Designing a small protein to bind a PPOX class F420-dependent oxidoreductase

A surface rich in leucine and aromatic rings offers plenty of nonpolar area to bury, but a partner must fit it closely while satisfying the polar groups around it. Such was the site on this PPOX class F420-dependent oxidoreductase from Actinomycetota, where a hydrophobic helical stretch lay alongside strands, loops and charged side chains.

Target sequence: MITDEKYARLTTYTRSGEAKTLPIWLADLGDGTCGFTTWSGSWKAKRLTNDPRVELQASDTRGHINEGSEPLTGTAIIAYDADFVRVRKAIQAKYGFEVTLIRLLVWLKTLFGGGGPSDCAIIITLQD

Starting binder, a 74-residue miniprotein: DDEEEKVIKVKLKDDDDEGYIYIDFKGNKVIIRSSDGKTFELDDEPSKKFLDLKKKYGSPEEFADFLALALNQQ

Predicted structure:
């Protein structure tokens, strides 16, 4: 199961169909879906608003595909409020380290002009 | 001899938006610095937590990679 892997490469698509990739952390949500939290103003959130298709593949922290892994396809929704809190808790439970430190670093990134606070969740349903 | 990394460079990226931060270590203090010279010194408790987290990684490069992943997916 992809959520048993520590990290994954997420692929999303621009309006013109160009693939954009980044490494992410990813958690099982307990209902057959998986996800992570992000800022709603980020480019990945904007791309998924337009085109909900995603690919996930097990990777290292830099997004280099793990040997022998298979790409998985699916669709994503952007969720807020209770679903954001639920996904945030799942991420915290899986990765288990200094949540306060991560929030501080996100705040510092925002202070240096690099985005906004994490305010939504990307919830992914994978195809079989 | 005691050439421990005293600075970690972390690249911030969201598609075409790029930047970076530096993380400077002075003993038990952690200082976050932007490329344009802005700085923020972590209080003692956050600094300790940051250093404890850093110890979980085998190298400054591995820790920088994790920080980039964590910050860039946000």

All structures and outcomes here were predicted by computation, not measured, and real binding may differ. Each variant was made from, and compared with, the best design up to that point, called the working design. Target residues appear in three-letter form (Trp43), while binder residues are spelled out (leucine 53).

The first variant changed lysine 38 to glutamine, threonine 39 to serine and leucine 53 to threonine. It was expected to bind about as well as the start and was not kept. Glutamine 38 hydrogen-bonded to the backbone of Phe112, and threonine 53 still lay against Leu101, but isoleucine 21 lost Phe112. Gains and losses may have cancelled.

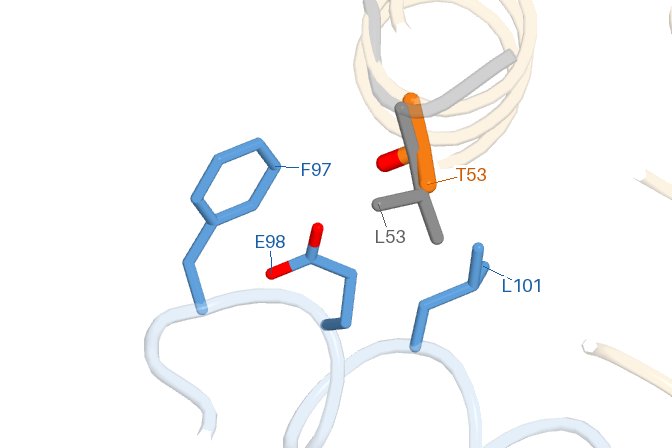
Leucine 53 to threonine near Phe97, Glu98 and Leu101, with the old side chain gray, the new one orange and target residues blue. Dashes in these pictures mark polar contacts in a single prediction; the description keeps to bonds found in a majority of the models.

Changing aspartate 14 to tyrosine and phenylalanine 50 to tryptophan gave what was expected to be a much weaker binder. The aspartate, on the first strand, had rested against Trp43 and hydrogen-bonded to its backbone, whereas tyrosine found no lasting contact. The larger ring at 50 moved from Leu101 to Leu105.

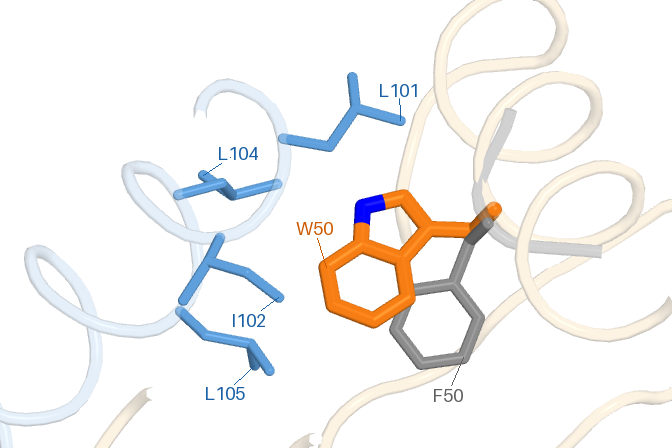
Phenylalanine 50 to tryptophan beside Leu101, Leu104 and Leu105.

Leucine 53 to threonine, lysine 56 to arginine and glutamine 74 to asparagine came next. This variant was expected to be a stronger binder and became the working design. On the first helix, threonine added contact with Phe97, and arginine reached Phe97 and formed a salt bridge with Glu98. The shorter terminal asparagine preserved the backbone bonds to Thr38 and Trp39, touched Val106 and bonded to the backbone of Gly116. Either region could have supplied the gain.

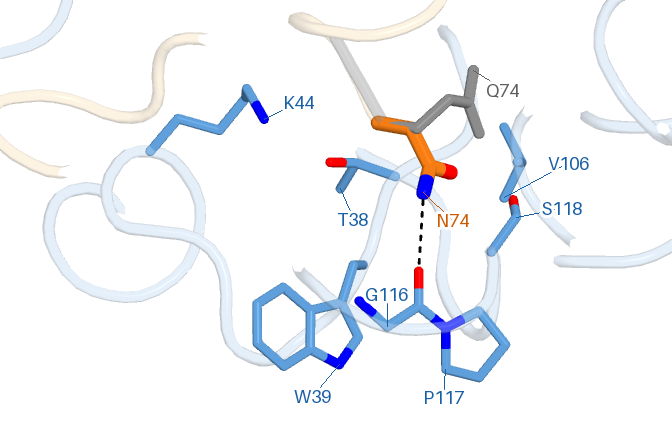
Glutamine 74 to asparagine among Thr38, Trp39, Val106, Gly116 and Ser118.

With serine 34 to tyrosine, glutamate 61 to tryptophan and asparagine 72 to tryptophan, far weaker binding was predicted. Serine had touched Phe112, and the asparagine backbone had bonded to Lys44. No reliable arrangement of the complex emerged, so crowding by the new rings remained only a guess.

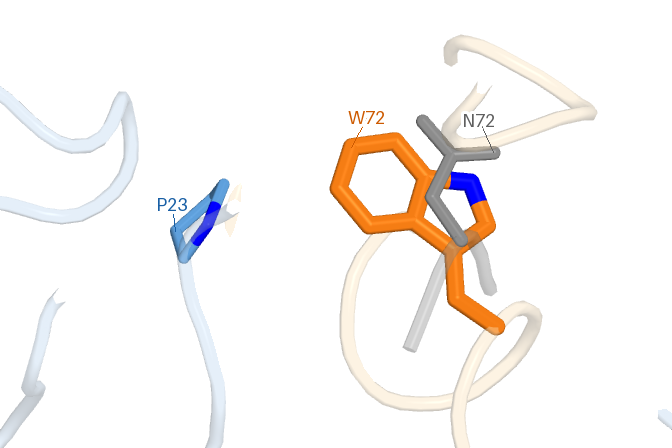
Asparagine 72 to tryptophan near Pro23.

Leucine 12 to valine, aspartate 15 to glutamate and leucine 42 to isoleucine were together expected to weaken binding. Each position kept its partners, including the salt bridge from 15 to Arg47. Elsewhere, aspartate 14 lost Ser42 and lysine 49 lost its bond to the Phe97 backbone, but the contacts offered no clear explanation.

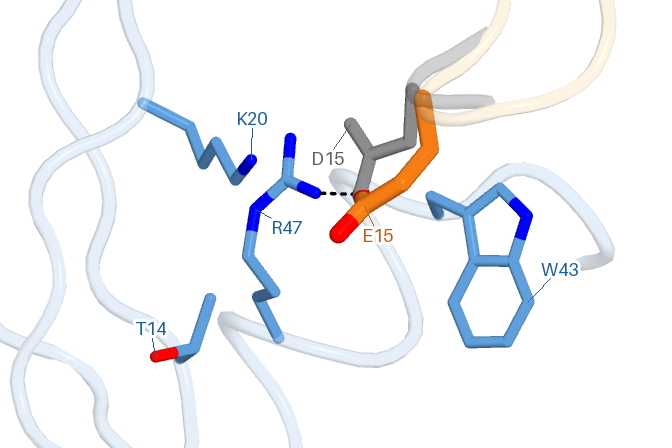
Aspartate 15 to glutamate beside Trp43 and Arg47.

Lysine 49 to proline and leucine 71 to proline produced a far weaker predicted binder. Lysine had engaged Phe97, and leucine had covered Leu105 and Val106. The variant could not be placed on the target with confidence. Proline lacks a backbone amide hydrogen and may have disrupted the helices holding these positions.

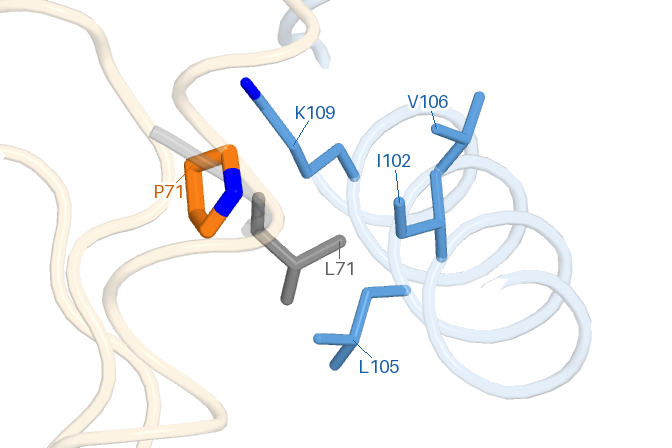
Leucine 71 to proline near Leu105, Val106 and Lys109.

Another variant combined leucine 12 to isoleucine, aspartate 52 to phenylalanine and leucine 71 to lysine, and was expected to be much weaker. The binder shifted: positions 12 and 71 now met Phe112, phenylalanine 52 met Leu101, and aspartate 14 left Trp43. A charge at 71 plausibly suited the nonpolar Leu105 and Val106 poorly.

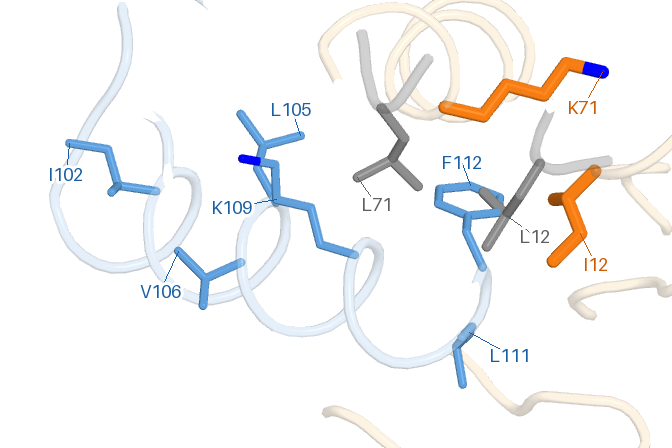
Leucine 71 to lysine and leucine 12 to isoleucine near Leu105, Val106, Lys109 and Phe112.

After aspartate 17 to leucine, threonine 39 to tyrosine and lysine 49 to tyrosine, the expectation was a weaker binder. Leucine could not replace the aspartate's hydrogen bond to Trp43, and aspartate 14 lost that residue too. Tyrosine 49 stayed on Phe97 without the lysine's hydrogen bond, while tyrosine 39 only grazed Phe112.

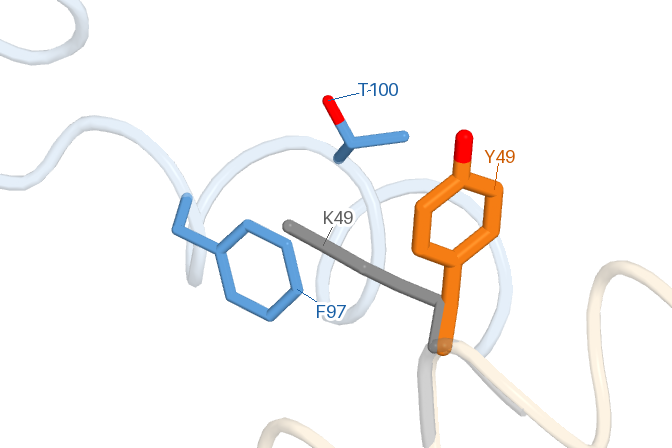
Lysine 49 to tyrosine beside Phe97 and Thr100.

Aspartate 17 to methionine, phenylalanine 40 to isoleucine and leucine 69 to glutamine were expected to make a far weaker binder. Position 17 traded Trp43 for Lys109, and position 40 traded Leu108 for Leu111. Leucine 69, on the second helix, had nestled among Tyr7, Pro23, Ile24, Trp25 and Thr61. Glutamine bonded to Pro23 and Trp25 but covered less of this largely nonpolar pocket, possibly a poor exchange.

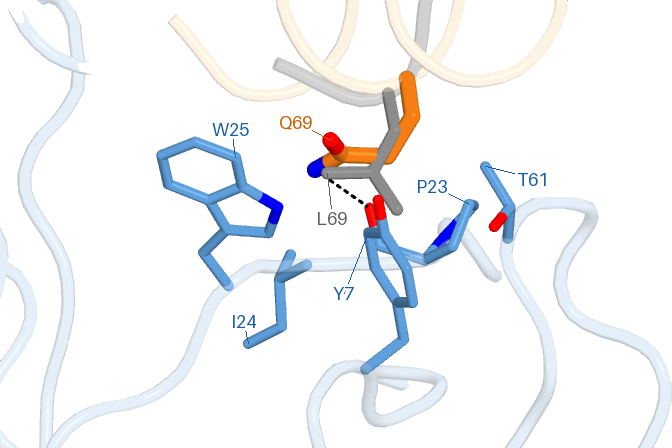
Leucine 69 to glutamine among Tyr7, Pro23, Ile24, Trp25 and Thr61.

Arginine 33 to leucine with leucine 69 to valine also lowered the predicted binding strength. Position 33 hardly met the target in either form, and the shorter valine no longer reached Trp25. Looser filling of the pocket was one possible cause, though the arginine might have mattered within the binder.

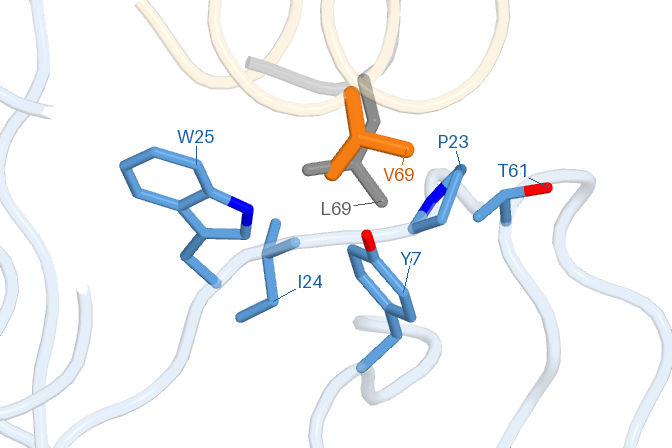
Leucine 69 to valine near Tyr7, Pro23, Ile24 and Trp25.

A variant carrying lysine 49 to phenylalanine, alanine 70 to leucine and leucine 71 to valine was expected to be a much weaker binder. Phenylalanine spread over Phe97, Thr100 and Leu101, but position 70 gave up Ile102 for Leu105, and valine 71 lost Val106. Extra bulk at 70 may have displaced neighbors, since positions 32 and 50 both lost Leu105.

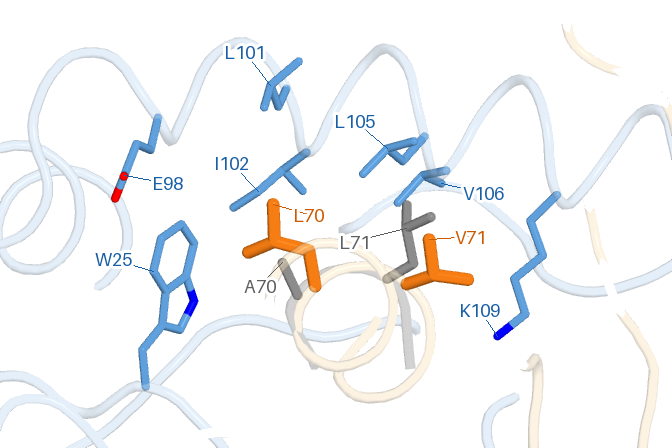
Leucine 71 to valine and alanine 70 to leucine near Trp25, Ile102, Leu105 and Val106.

Weaker binding was likewise expected from phenylalanine 66 to serine with leucine 69 to valine. Serine hydrogen-bonded to Tyr7 and Trp25 but abandoned the ring's contacts with Glu98 and Ile102. Valine lost Tyr7, and aspartate 14 slipped off Trp43. Shrinking both side chains perhaps removed too much nonpolar surface.

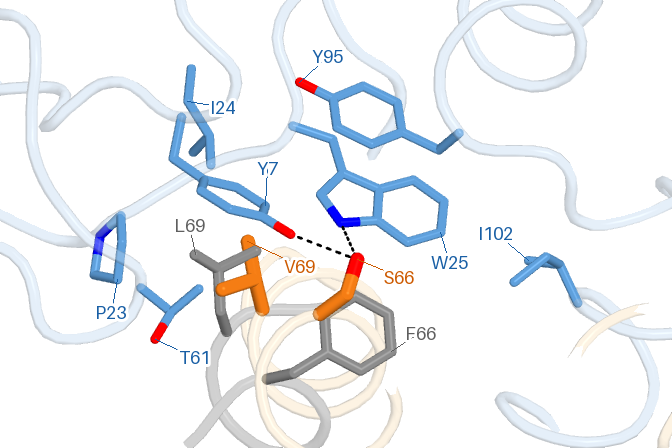
Leucine 69 to valine and phenylalanine 66 to serine near Tyr7, Trp25 and Ile102.

Phenylalanine 66 to methionine and alanine 70 to glycine yielded a variant expected to bind more strongly, and both mutations were carried forward. Methionine retained Glu98 and Ile102 while releasing Trp25, and glycine only brushed Trp25 and Ile102. Asparagine 74 gained a bond to the Ser118 backbone. Several other contacts vanished, so the gain was not obvious from the interface, although a flexible chain and a smaller neighbor may have let the helix settle.

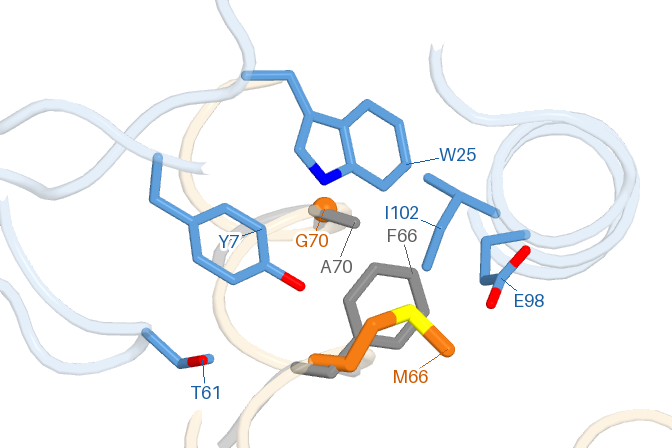
Phenylalanine 66 to methionine and alanine 70 to glycine near Trp25, Glu98 and Ile102.

In the binder's sheet, isoleucine 21 to leucine, isoleucine 32 to valine and lysine 38 to glutamine were expected to give a stronger binder, which became the working design. Leucine reached Leu105 and Phe112, where isoleucine had made no lasting contact. Valine still met Leu105 and Leu108, and glutamine kept the bond to the Phe112 backbone that lysine had by then acquired. The new packing at 21 was a plausible cause, but was not tested alone.

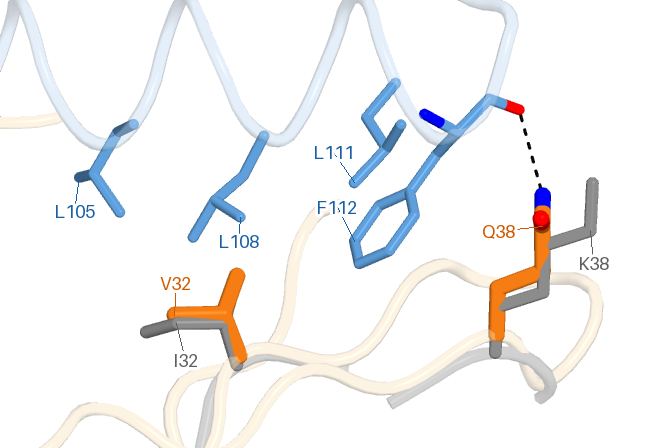
Isoleucine 32 to valine and lysine 38 to glutamine beside Leu105, Leu108 and Phe112.

Lysine 49 to leucine with leucine 69 to valine left predicted binding essentially unchanged, and neither was adopted. Leucine 49 gained Phe97, Thr100 and Leu101, and this time valine retained all the pocket contacts. The cost of valine may have depended on its surroundings, or been offset at 49.

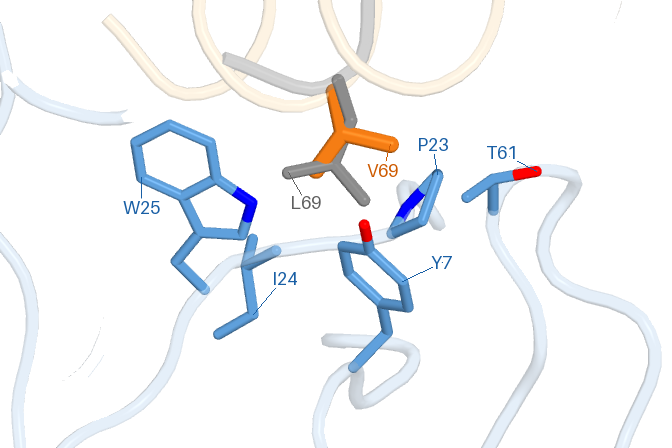
Leucine 69 to valine among Tyr7, Pro23, Ile24, Trp25 and Thr61.

Lysine 13 to threonine, aspartate 17 to valine and phenylalanine 40 to valine made an expected weaker binder. Position 13 stayed clear of the target, and valine 40 fell short of Trp107. Positions 14 and 17 both lost Trp43, again suggesting that aspartate 17 helped secure this edge.

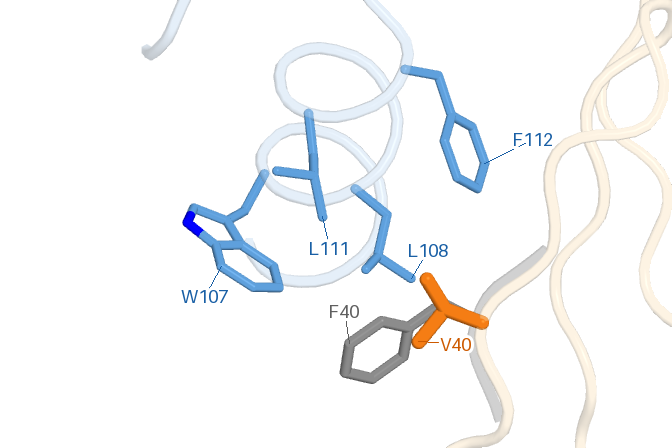
Phenylalanine 40 to valine near Trp107, Leu108 and Phe112.

With glutamine 38 to glutamate and asparagine 74 to tyrosine, the design was expected to be far weaker. Glutamate, normally unable to donate a side-chain hydrogen bond, lost the bond to Phe112. Tyrosine moved toward Arg88, Gln92 and Arg103, leaving Thr38 and Trp39, and aspartate 14 lost Trp43. The ring may have been too large for the original site.

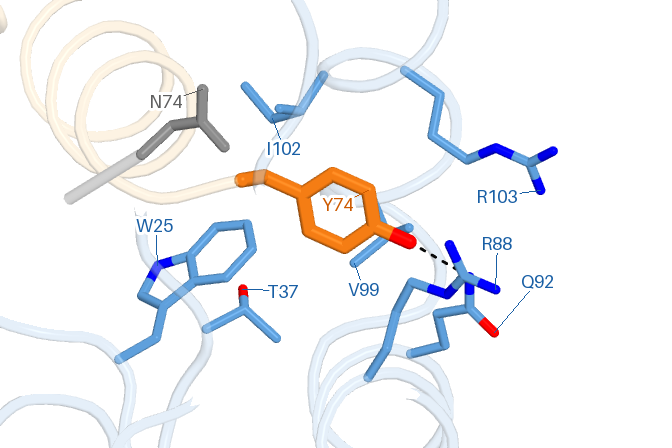
Asparagine 74 to tyrosine near Arg88, Gln92, Ile102 and Arg103.

Leucine 12 to isoleucine, leucine 21 to glutamate and serine 34 to alanine were expected to weaken binding greatly. The original residues had touched Lys109, Leu105 and Phe112, but the variant had no trustworthy bound structure. Burying a charge at 21 against Leu105 and Phe112 would plausibly have been costly.

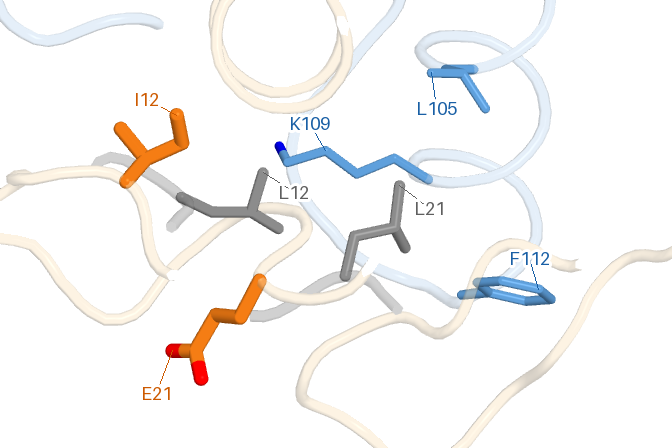
Leucine 21 to glutamate and leucine 12 to isoleucine, overlaid on the working design's pose near Leu105, Lys109 and Phe112.

The best design therefore carried leucine 21, valine 32, glutamine 38, threonine 53, arginine 56, methionine 66, glycine 70 and asparagine 74. It was expected to be a far stronger binder than the start, with a confidently modelled interface, although the salt bridge from arginine 56 did not persist.

Final sequence: DDEEEKVIKVKLKDDDDEGYLYIDFKGNKVIVRSSDGQTFELDDEPSKKFLDTKKRYGSPEEFADMLALGLNQN

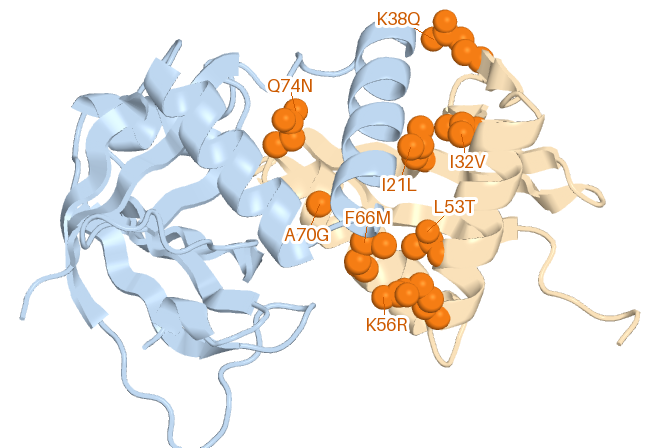
The final complex, with the target pale blue, the binder pale orange and side chains differing from the start as orange spheres.

Because mutations came in groups, the lessons for single positions remained inferences. The predictions favored nonpolar coverage of the target from Leu101 to Phe112, supplied by leucines 21, 42 and 71, valine 32 and phenylalanines 40 and 50. On the second helix, they favored methionine 66 paired with glycine 70, and leucine 69 in the pocket by Trp25, where valine was tolerated in one setting. Polar groups held the edges: aspartates 14, 15 and 17 at Trp43 and Arg47, a hydrogen-bond donor at 38, and glutamine 73 and a compact asparagine 74 near Trp25, Thr38 and Trp39. The predictions disfavored variants with charges at 21 or 71, helical prolines, added bulk at 70 or 74, or a loosened hold on Trp43.